Client: Which surface of this bacterial anti-anti-sigma factor does my antibody Fv cover?

Target: MSEVFKVTSRQAGKFIVIAVEGYINNLAGEKVLDEFNRRTAEGYRHFVLNLEKTQLVNSIGVSILIEMIEKTQEFNGSLAFCSLLPIIAKTFKIMGLTQYARVYETEAEAIAG

Starting Fv: VH: QVQLQESGPGLVKPSETLSLTCTVSGSPVSSYQHHWVRQPPGKGLEGLGVIIGKILKLYNSALMSRVTISKDNSKSQVSLKMSSLTAADTAVYYCARFRGRRYEIVWGQGTTVTVSS VL: DIQMTQSPSSLSASLGDRVTISCSASQGIIDDLNWYQQKPDGTVKLLIYYASNLSSGVPSRFSGSGSGTDYTLTISSLQPEDIATYYCQQDFLVPMTFGGGTKLEIK

This is the structural model for those sequences.
């Protein structure tokens, strides 16, 4: 089977919602970072990563997500996650990521109205 | 060419705190996983912990009360501190860097630390 | 922490032999398994990453296989320069953890 990985983004008010499908590892994580950087260059500072179709993430993928979190802190923006599958939520907790970014049950909650 | 070089004291006394520095040349430290690993004489490799980016630090659960890892990006350095040393902490200590488009993994040459009175 | 169990702990083989080393993880690691060669001088070199991918500059006689919890390093035809200790290592979760090592000697 070919690996299926997809990154898209769209504007929702002040937020950019980045939707990620598949397994966030080294190569896939760099594509997520590229989309984040592209939107940052367009002037956006508030982000939500919708991971409802993200099946897995490894420690290298988490490293890239941490880089994104750190960048948003540097420019006084925000980054949150939503719609985590249970395995992703467990991985984020084990790796300590939830200490640095909010996790919402739904995208609607993450963009707060 | 990325190179990692460990430095620190070769001999330390029990109960004291070990301080090691890993100097990274040829690449900035801010975007990578930087690990510390040790190898006691005649034994295998044991991961001590990692600093990921600037904010995420994770440690070997058996050692987490005694180990601190930190970064200084302006000096391109990653540091290890380990408190309450005993003879069991005698080992070669390595730093290693993970991450890159092709699973770039680079190790330092290691530095020997002896814990003895 | 994910425990890595490696066997055998030591191995003696003749030049030209096919050598296999086994590694098992205490939980599934989704092919996030690396193999390293440590020469007698302490130098550590990556051989295989992501279970089966050959690192740059590593001879094709080295290969990796496996999935889930069980992984294997193979040397298809042992050469004199392959005298070393070999380690498996997972990078699925932190901290990274290693197998106990396999010391390979030539008869």
């Amino acid at each position: 089977m070919s690996e299926v990985f997809k990154v898209t983004s769209r504007q929702a008010g002040k937020f950019i919602v980045i939707a990620v499908e598949g397994y966030i590892n080294n190569l896939a994580g760099e594509k997520v970072l590229d989309e984040f950087n592209r939107r940052t260059a367009e002037g956006y500072r508030h982000f939500v990563l919708n991971l409802e179709k993200t099946q897995l993430v490894n420690s290298i993928g988490v490293s890239i997500l941490i880089e994104m979190i750190e960048k948003t802190q540097e420019f006084n923006g925000s980054l949150a996650f939503c719609s985590l599958l249970p395995i992703i939520a467990k991985t984020f907790k084990i790796m300590g990521l939830t200490q640095y970014a909010r996790v919402y049950e739904t995208e609607a909650e993450a963009i707060a109205g | 060419q990325v190179q990692l070089q460990e430095s620190g004291p070769g001999l330390v006394k029990p109960s004291e705190t070990l301080s090691l520095t890993c100097t990274v040349s040829g690449s900035p430290v801010s975007s990578y996983q930087h690990h510390w690993v040790r190898q006691p004489p005649g034994k295998g490799l044991e991961g001590l912990g990692v600093i990921i980016g600037k904010i995420l630090k994770l440690y070997n659960s058996a050692l987490m009360s005694r180990v601190t890892i930190s970064k200084d990006n302006s000096k391109s350095q990653v540091s290890l501190k380990m408190s309450s040393l005993t003879a069991a902490d005698t080992a070669v200590y390595y730093c290693a860097r993970f991450r890159g488009r092709r699973y770039e993994i680079v190790w330092g040459q290691g530095t020997t630390v002896t814990v003895s009175s | 922490d994910i425990q890595m169990t490696q066997s055998p702990s030591s191995l003696s083989a003749s030049l030209g032999d096919r050598v296999t080393i086994s590694c098992s993880a205490s939980q599934g690691i989704i092919d996030d398994l690396n193999w390293y060669q440590q020469k007698p001088d302490g130098t550590v070199k990556l051989l295989i990453y992501y279970a089966s991918n050959l690192s740059s500059g590593v001879p094709s006689r080295f290969s990796g296989s496996g999935s889930g919890t069980d992984y294997t390093l193979t040397i298809s035809s042992l050469q004199p320069e392959d005298i070393a200790t070999y380690y498996c290592q997972q990078d699925f979760l932190v901290p990274m953890t290693f197998g106990g090592g396999t010391k390979l000697e030539i008869k």

Consultant: It covers a largely helical face and the adjoining loops. With each chain numbered sequentially, the heavy chain lies over target S63, I66, E67 and E70, and the light chain over target Y23 and N58. All structures and outcomes here are computed predictions, not measurements.

Client: Does heavy G100L/Y103R with light D32L bind less well than the starting design?

Consultant: Yes, far less well in the prediction. Originally, the heavy G100 backbone hydrogen-bonds to target N26, heavy Y103 rests against target N26 and I60, and light D32 hydrogen-bonds to target Y23 and N58. The mutant cannot be placed reliably, and no single edit can be blamed. The start remains the incumbent, our best so far.

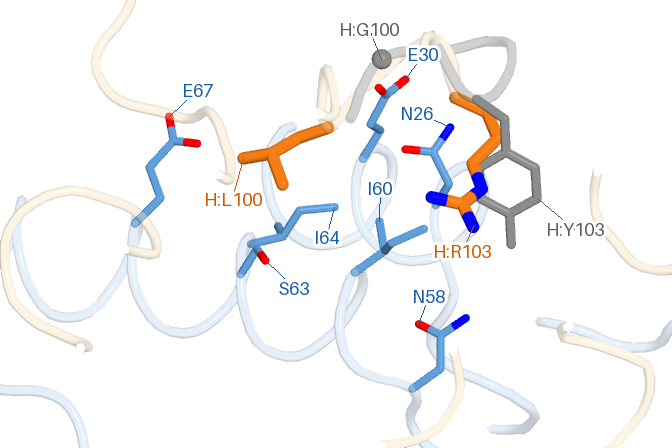
Heavy G100L/Y103R overlaid on the earlier pose near target N26 and I60, with old side chains gray, new ones orange and target residues blue. Here and below, any dashes link polar atoms that lie close in one sampled model; the text goes by what most predictions agree on, which may be fewer bonds.

Client: Is binding impaired by heavy K54N with light D32S?

Consultant: Not at all; predicted binding is enhanced, and both edits carry forward. Heavy N54 keeps the backbone hydrogen bond to target E70 and adds one through its side chain. The smaller light S32 still bonds to target Y23 and N58. Short, neutral polar groups seem to suit these sites, though either edit could be responsible.

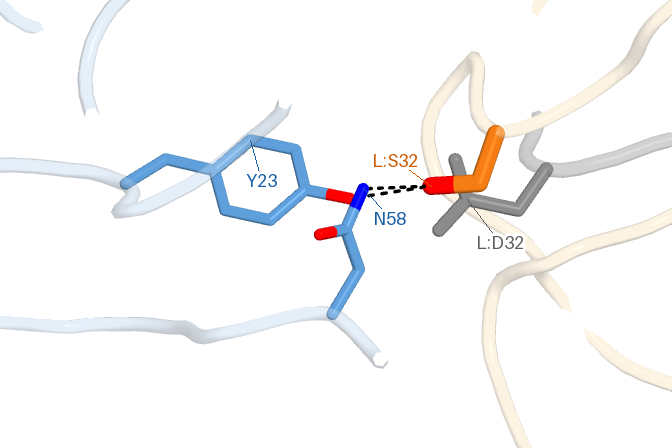
Light D32S beside target Y23 and N58.

Client: I need a binder at least as good as the incumbent. Does heavy I55Q with light L93N clear that bar?

Consultant: Yes, it is predicted to match the incumbent, which stays. Heavy Q55 gives up isoleucine's packing against target E70 but retains the packing and backbone bond with target Y100. Light L93 only grazes target S59, so asparagine has little to lose.

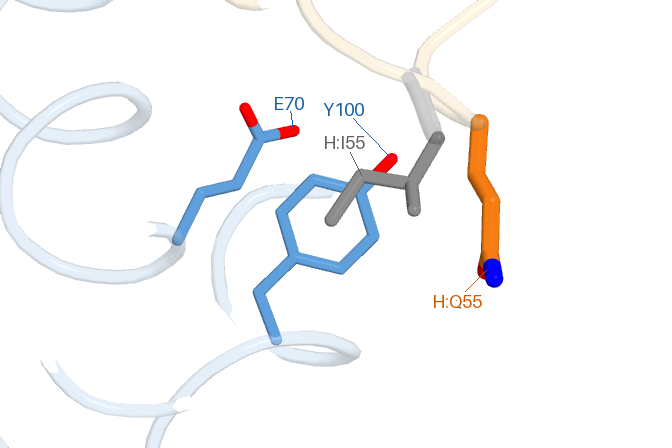
Heavy I55Q beside target E70 and Y100.

Client: Would heavy G100V with light P95L bind better or worse than the incumbent?

Consultant: Far worse, as modelled, so the pair is dropped. Heavy G100 brushes target N26 and I60, while light P95 makes no lasting contact. The mutant has no dependable pose, so contacts don't explain the loss. Proline may hold CDR-L3 in shape, but this pair cannot establish that.

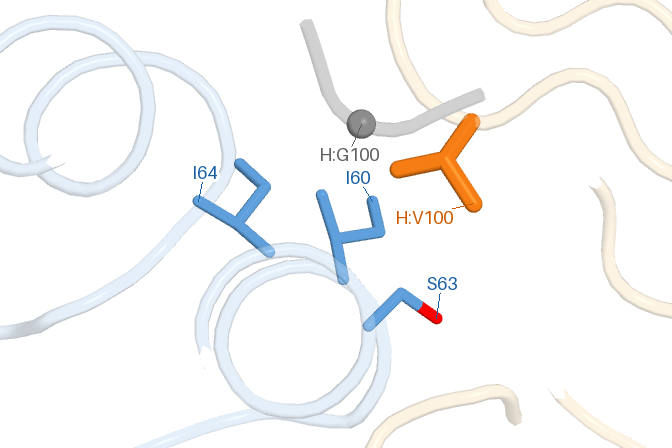
Heavy G100V with target I60, S63 and I64.

Client: Does heavy I52M with light S32G bind less well than the incumbent?

Consultant: No, it is expected to bind just as well; neither edit is kept. Heavy M52 stays against target S63 and trades target I66 for M95, which heavy L56 stops touching. Light G32 loses serine's bonds to target Y23 and N58, suggesting that they are dispensable or that methionine compensates.

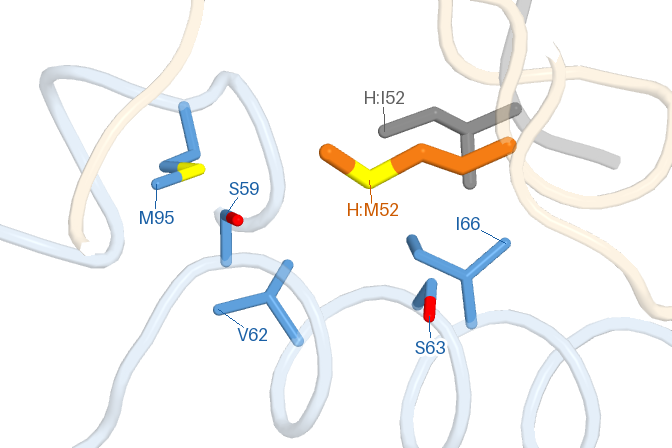
Heavy I52M among target S63, I66 and M95.

Client: Is binding impaired by heavy L56H with light V94N?

Consultant: Yes, predicted binding is severely impaired, and the incumbent stands. Heavy L56 nestles among target I66, M95, G96 and Y100, and light V94 also meets target M95. No convincing complex emerges for the mutant. More polar side chains probably suit this greasy patch poorly.

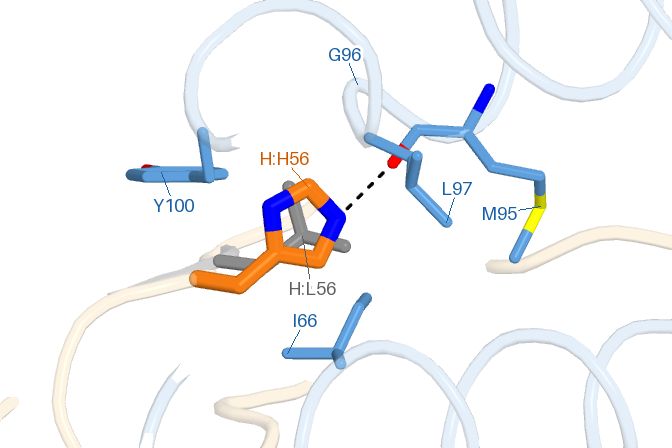
Heavy L56H among target I66, M95, G96 and Y100.

Client: Is heavy S30T with light F92L at least as good as the incumbent?

Consultant: Yes, it surpasses it in the prediction and takes its place. Light L92, like phenylalanine, lies against target N58 and bonds backbone to backbone with target S59. Neighbouring light D91 gains a similar bond, perhaps because the loop settles differently. Heavy position 30 has no steady contact either way, but may still contribute.

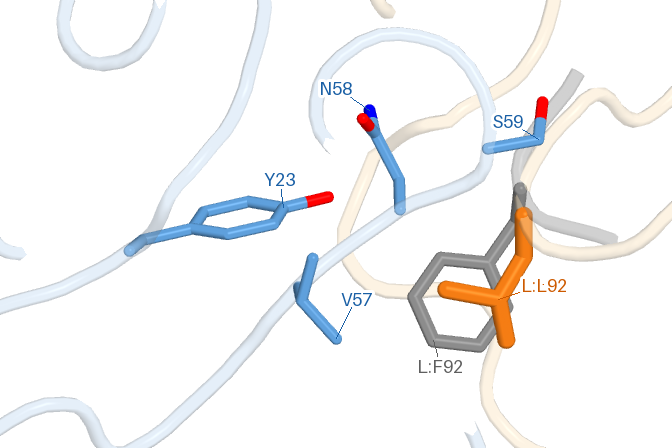
Light F92L beside target N58 and S59.

Client: Would heavy N54D with light Y50R/L92G bind better or worse?

Consultant: Neither; computed binding is about the same, so the incumbent stays. Heavy D54 keeps its backbone bond to target E70 but brings like charges together. Light R50 exchanges tyrosine's contacts with target Y23 and N25 for target N26 and L27. Light G92 loses packing against target N58 but keeps its backbone bond. A new salt bridge from heavy R101 to target E67 may offset the costs.

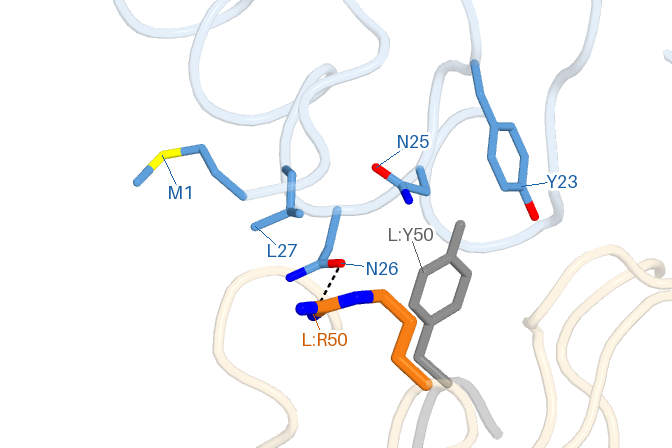
Light Y50R near target Y23, N25, N26 and L27.

Client: Does heavy R101S with light L93A bind less well?

Consultant: Yes, less well by prediction, and both edits are discarded. Heavy R101 leans on target L33, which serine only skims. Light A93 loses leucine's faint contacts with target T91 and M95, and light V94 no longer packs against that methionine. Shortening these side chains plausibly costs useful coverage.

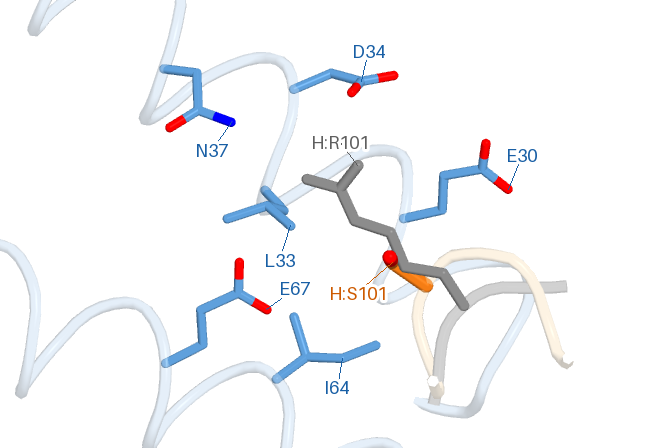
Heavy R101S near target E30, L33 and I64.

Client: Is binding impaired by heavy G100V alone?

Consultant: Not at all; modelled binding is enhanced, and valine is kept. Where glycine hardly reaches the target, valine fits against target I60 and S63, apparently filling spare room. This points to light P95L as the earlier problem, although the background has since changed. Heavy G100L came with other edits, so leucine's fit remains unknown.

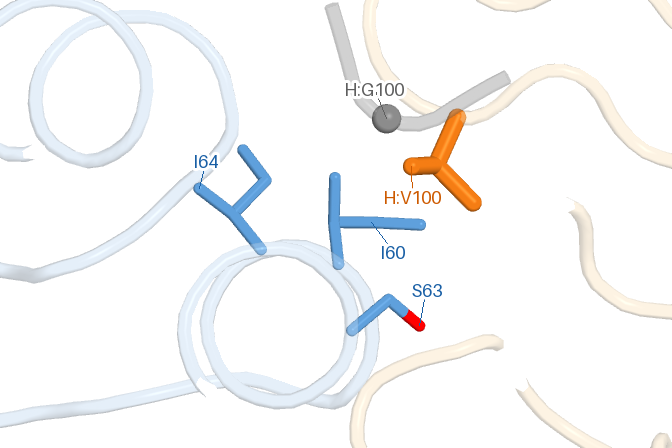
Heavy G100V beside target I60, S63 and I64.

Client: Does heavy L56E with light D91P/V94I meet the incumbent's standard?

Consultant: No, it is predicted to fall far short and is set aside. In the incumbent, heavy L56 contacts target I66, G96 and Y100, the light D91 backbone bonds to target S59, and light V94 grazes target M95. The mutant has no trustworthy placement. Burying a charge could be costly, as could distorting CDR-L3 with proline.

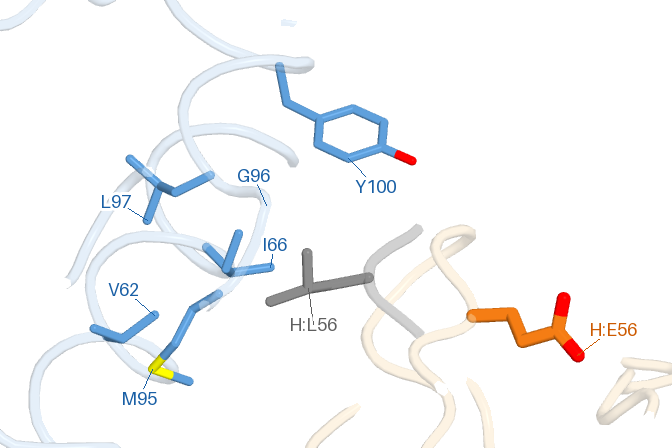
Heavy L56E overlaid on the earlier pose near target I66, G96 and Y100.

Client: Would light L92N/L93H bind better or worse?

Consultant: Much worse, the prediction says, so both leucines stay. Light L92 sits against target N58 and bonds to the target S59 backbone, while light L93 now touches target M95. The mutant's pose is uncertain. Earlier mutants tolerate light G92 or N93, so the trouble may lie in these particular replacements or in losing both leucines together.

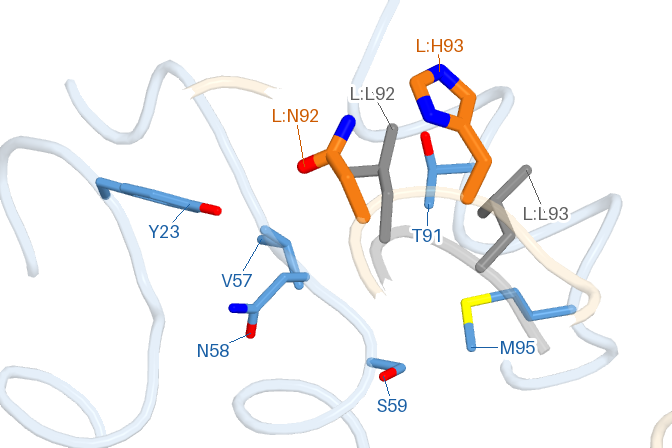
Light L92N/L93H near target N58, S59 and M95.

Client: Does heavy V29A/L58Q/F98L bind less well than the incumbent?

Consultant: No, it is predicted to bind better and becomes the incumbent. Heavy Q58 preserves leucine's packing against target M95 and adds a hydrogen bond to its backbone. Heavy L98 touches target I60 less than phenylalanine does, and heavy position 29 stays out of steady contact. Heavy R101 also gains a salt bridge to target D34. Glutamine's amide is a plausible contributor, but its effect is not isolated.

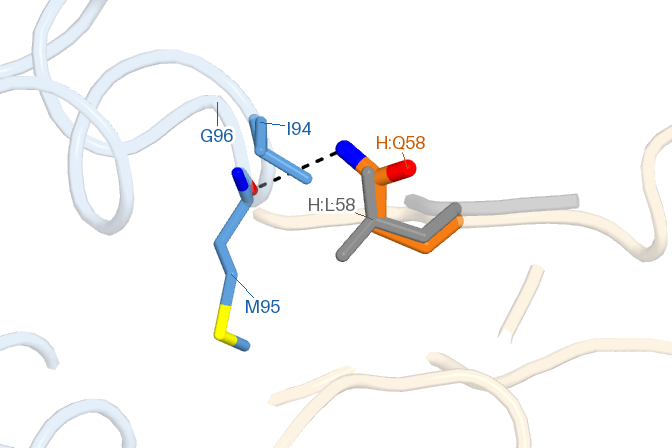
Heavy L58Q beside target I94, M95 and G96.

Client: Is binding impaired by light Y49N?

Consultant: No, predicted binding is preserved, and the incumbent is unchanged. Either residue at this framework position merely brushes target N26, which probably explains the indifference.

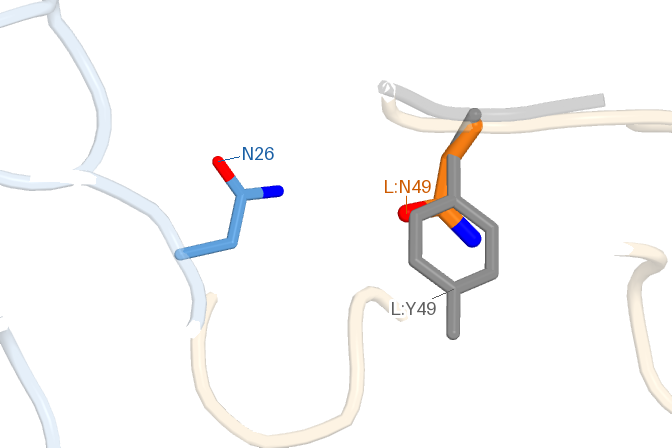
Light Y49N beside target N26.

Client: Does heavy Y32V with light I30E at least match the incumbent?

Consultant: Yes, it is computed to surpass it, and both edits are kept. Light E30 retains isoleucine's packing against target Y23 and L56 and its backbone bond to target Y23. Heavy position 32 has no persistent contact before or after. These contacts don't explain the gain.

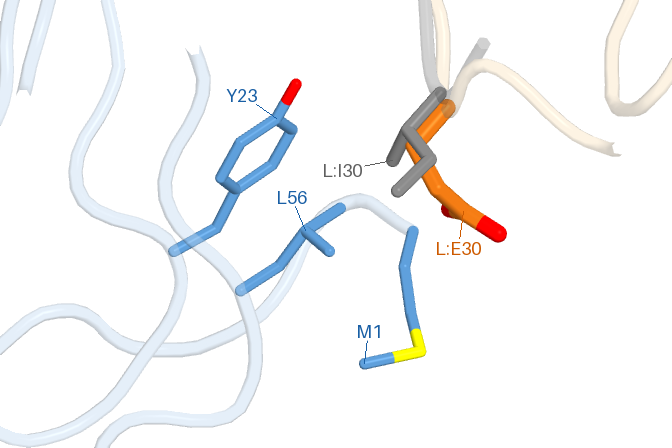
Light I30E beside target Y23 and L56.

Client: Which design is best overall?

Consultant: The one carrying heavy V29A/S30T/Y32V/K54N/L58Q/F98L/G100V and light I30E/D32S/F92L. It is predicted to bind far better than the start, with a confidently modelled interface.

Its sequence: VH: QVQLQESGPGLVKPSETLSLTCTVSGSPATSVQHHWVRQPPGKGLEGLGVIIGNILKQYNSALMSRVTISKDNSKSQVSLKMSSLTAADTAVYYCARLRVRRYEIVWGQGTTVTVSS VL: DIQMTQSPSSLSASLGDRVTISCSASQGIEDSLNWYQQKPDGTVKLLIYYASNLSSGVPSRFSGSGSGTDYTLTISSLQPEDIATYYCQQDLLVPMTFGGGTKLEIK

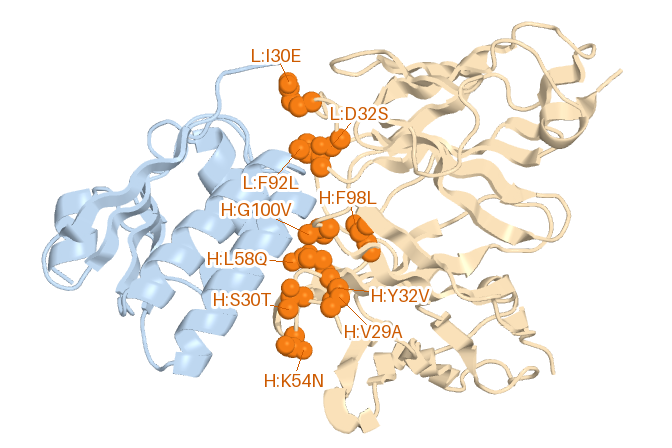
The whole final complex, with the target pale blue, the binder pale orange and side chains that differ from the start as orange spheres.

Client: What does this target want from a binder?

Consultant: The predictions favor a nonpolar core: heavy V100 against target I60, S63 and I64; heavy I52, I55 and L56 around target I66; and light L93 and V94 on target M95. Of the gains, only heavy G100V is isolated.

Around that core, they favor neutral hydrogen-bonding side chains: heavy Q33 at target S59 and S63, heavy N54 at target E70, heavy Q58 at the target M95 backbone, and small light S32 at target Y23 and N58. They also favor long, positive heavy R101 near target E30 and L33, and a CDR-L3 whose positions 91 and 92 offer their backbone to target S59.

They argue against polar or charged replacements for heavy L56, adding or removing proline in CDR-L3, and making light positions 92 and 93 polar together, though each warning rests on combined edits.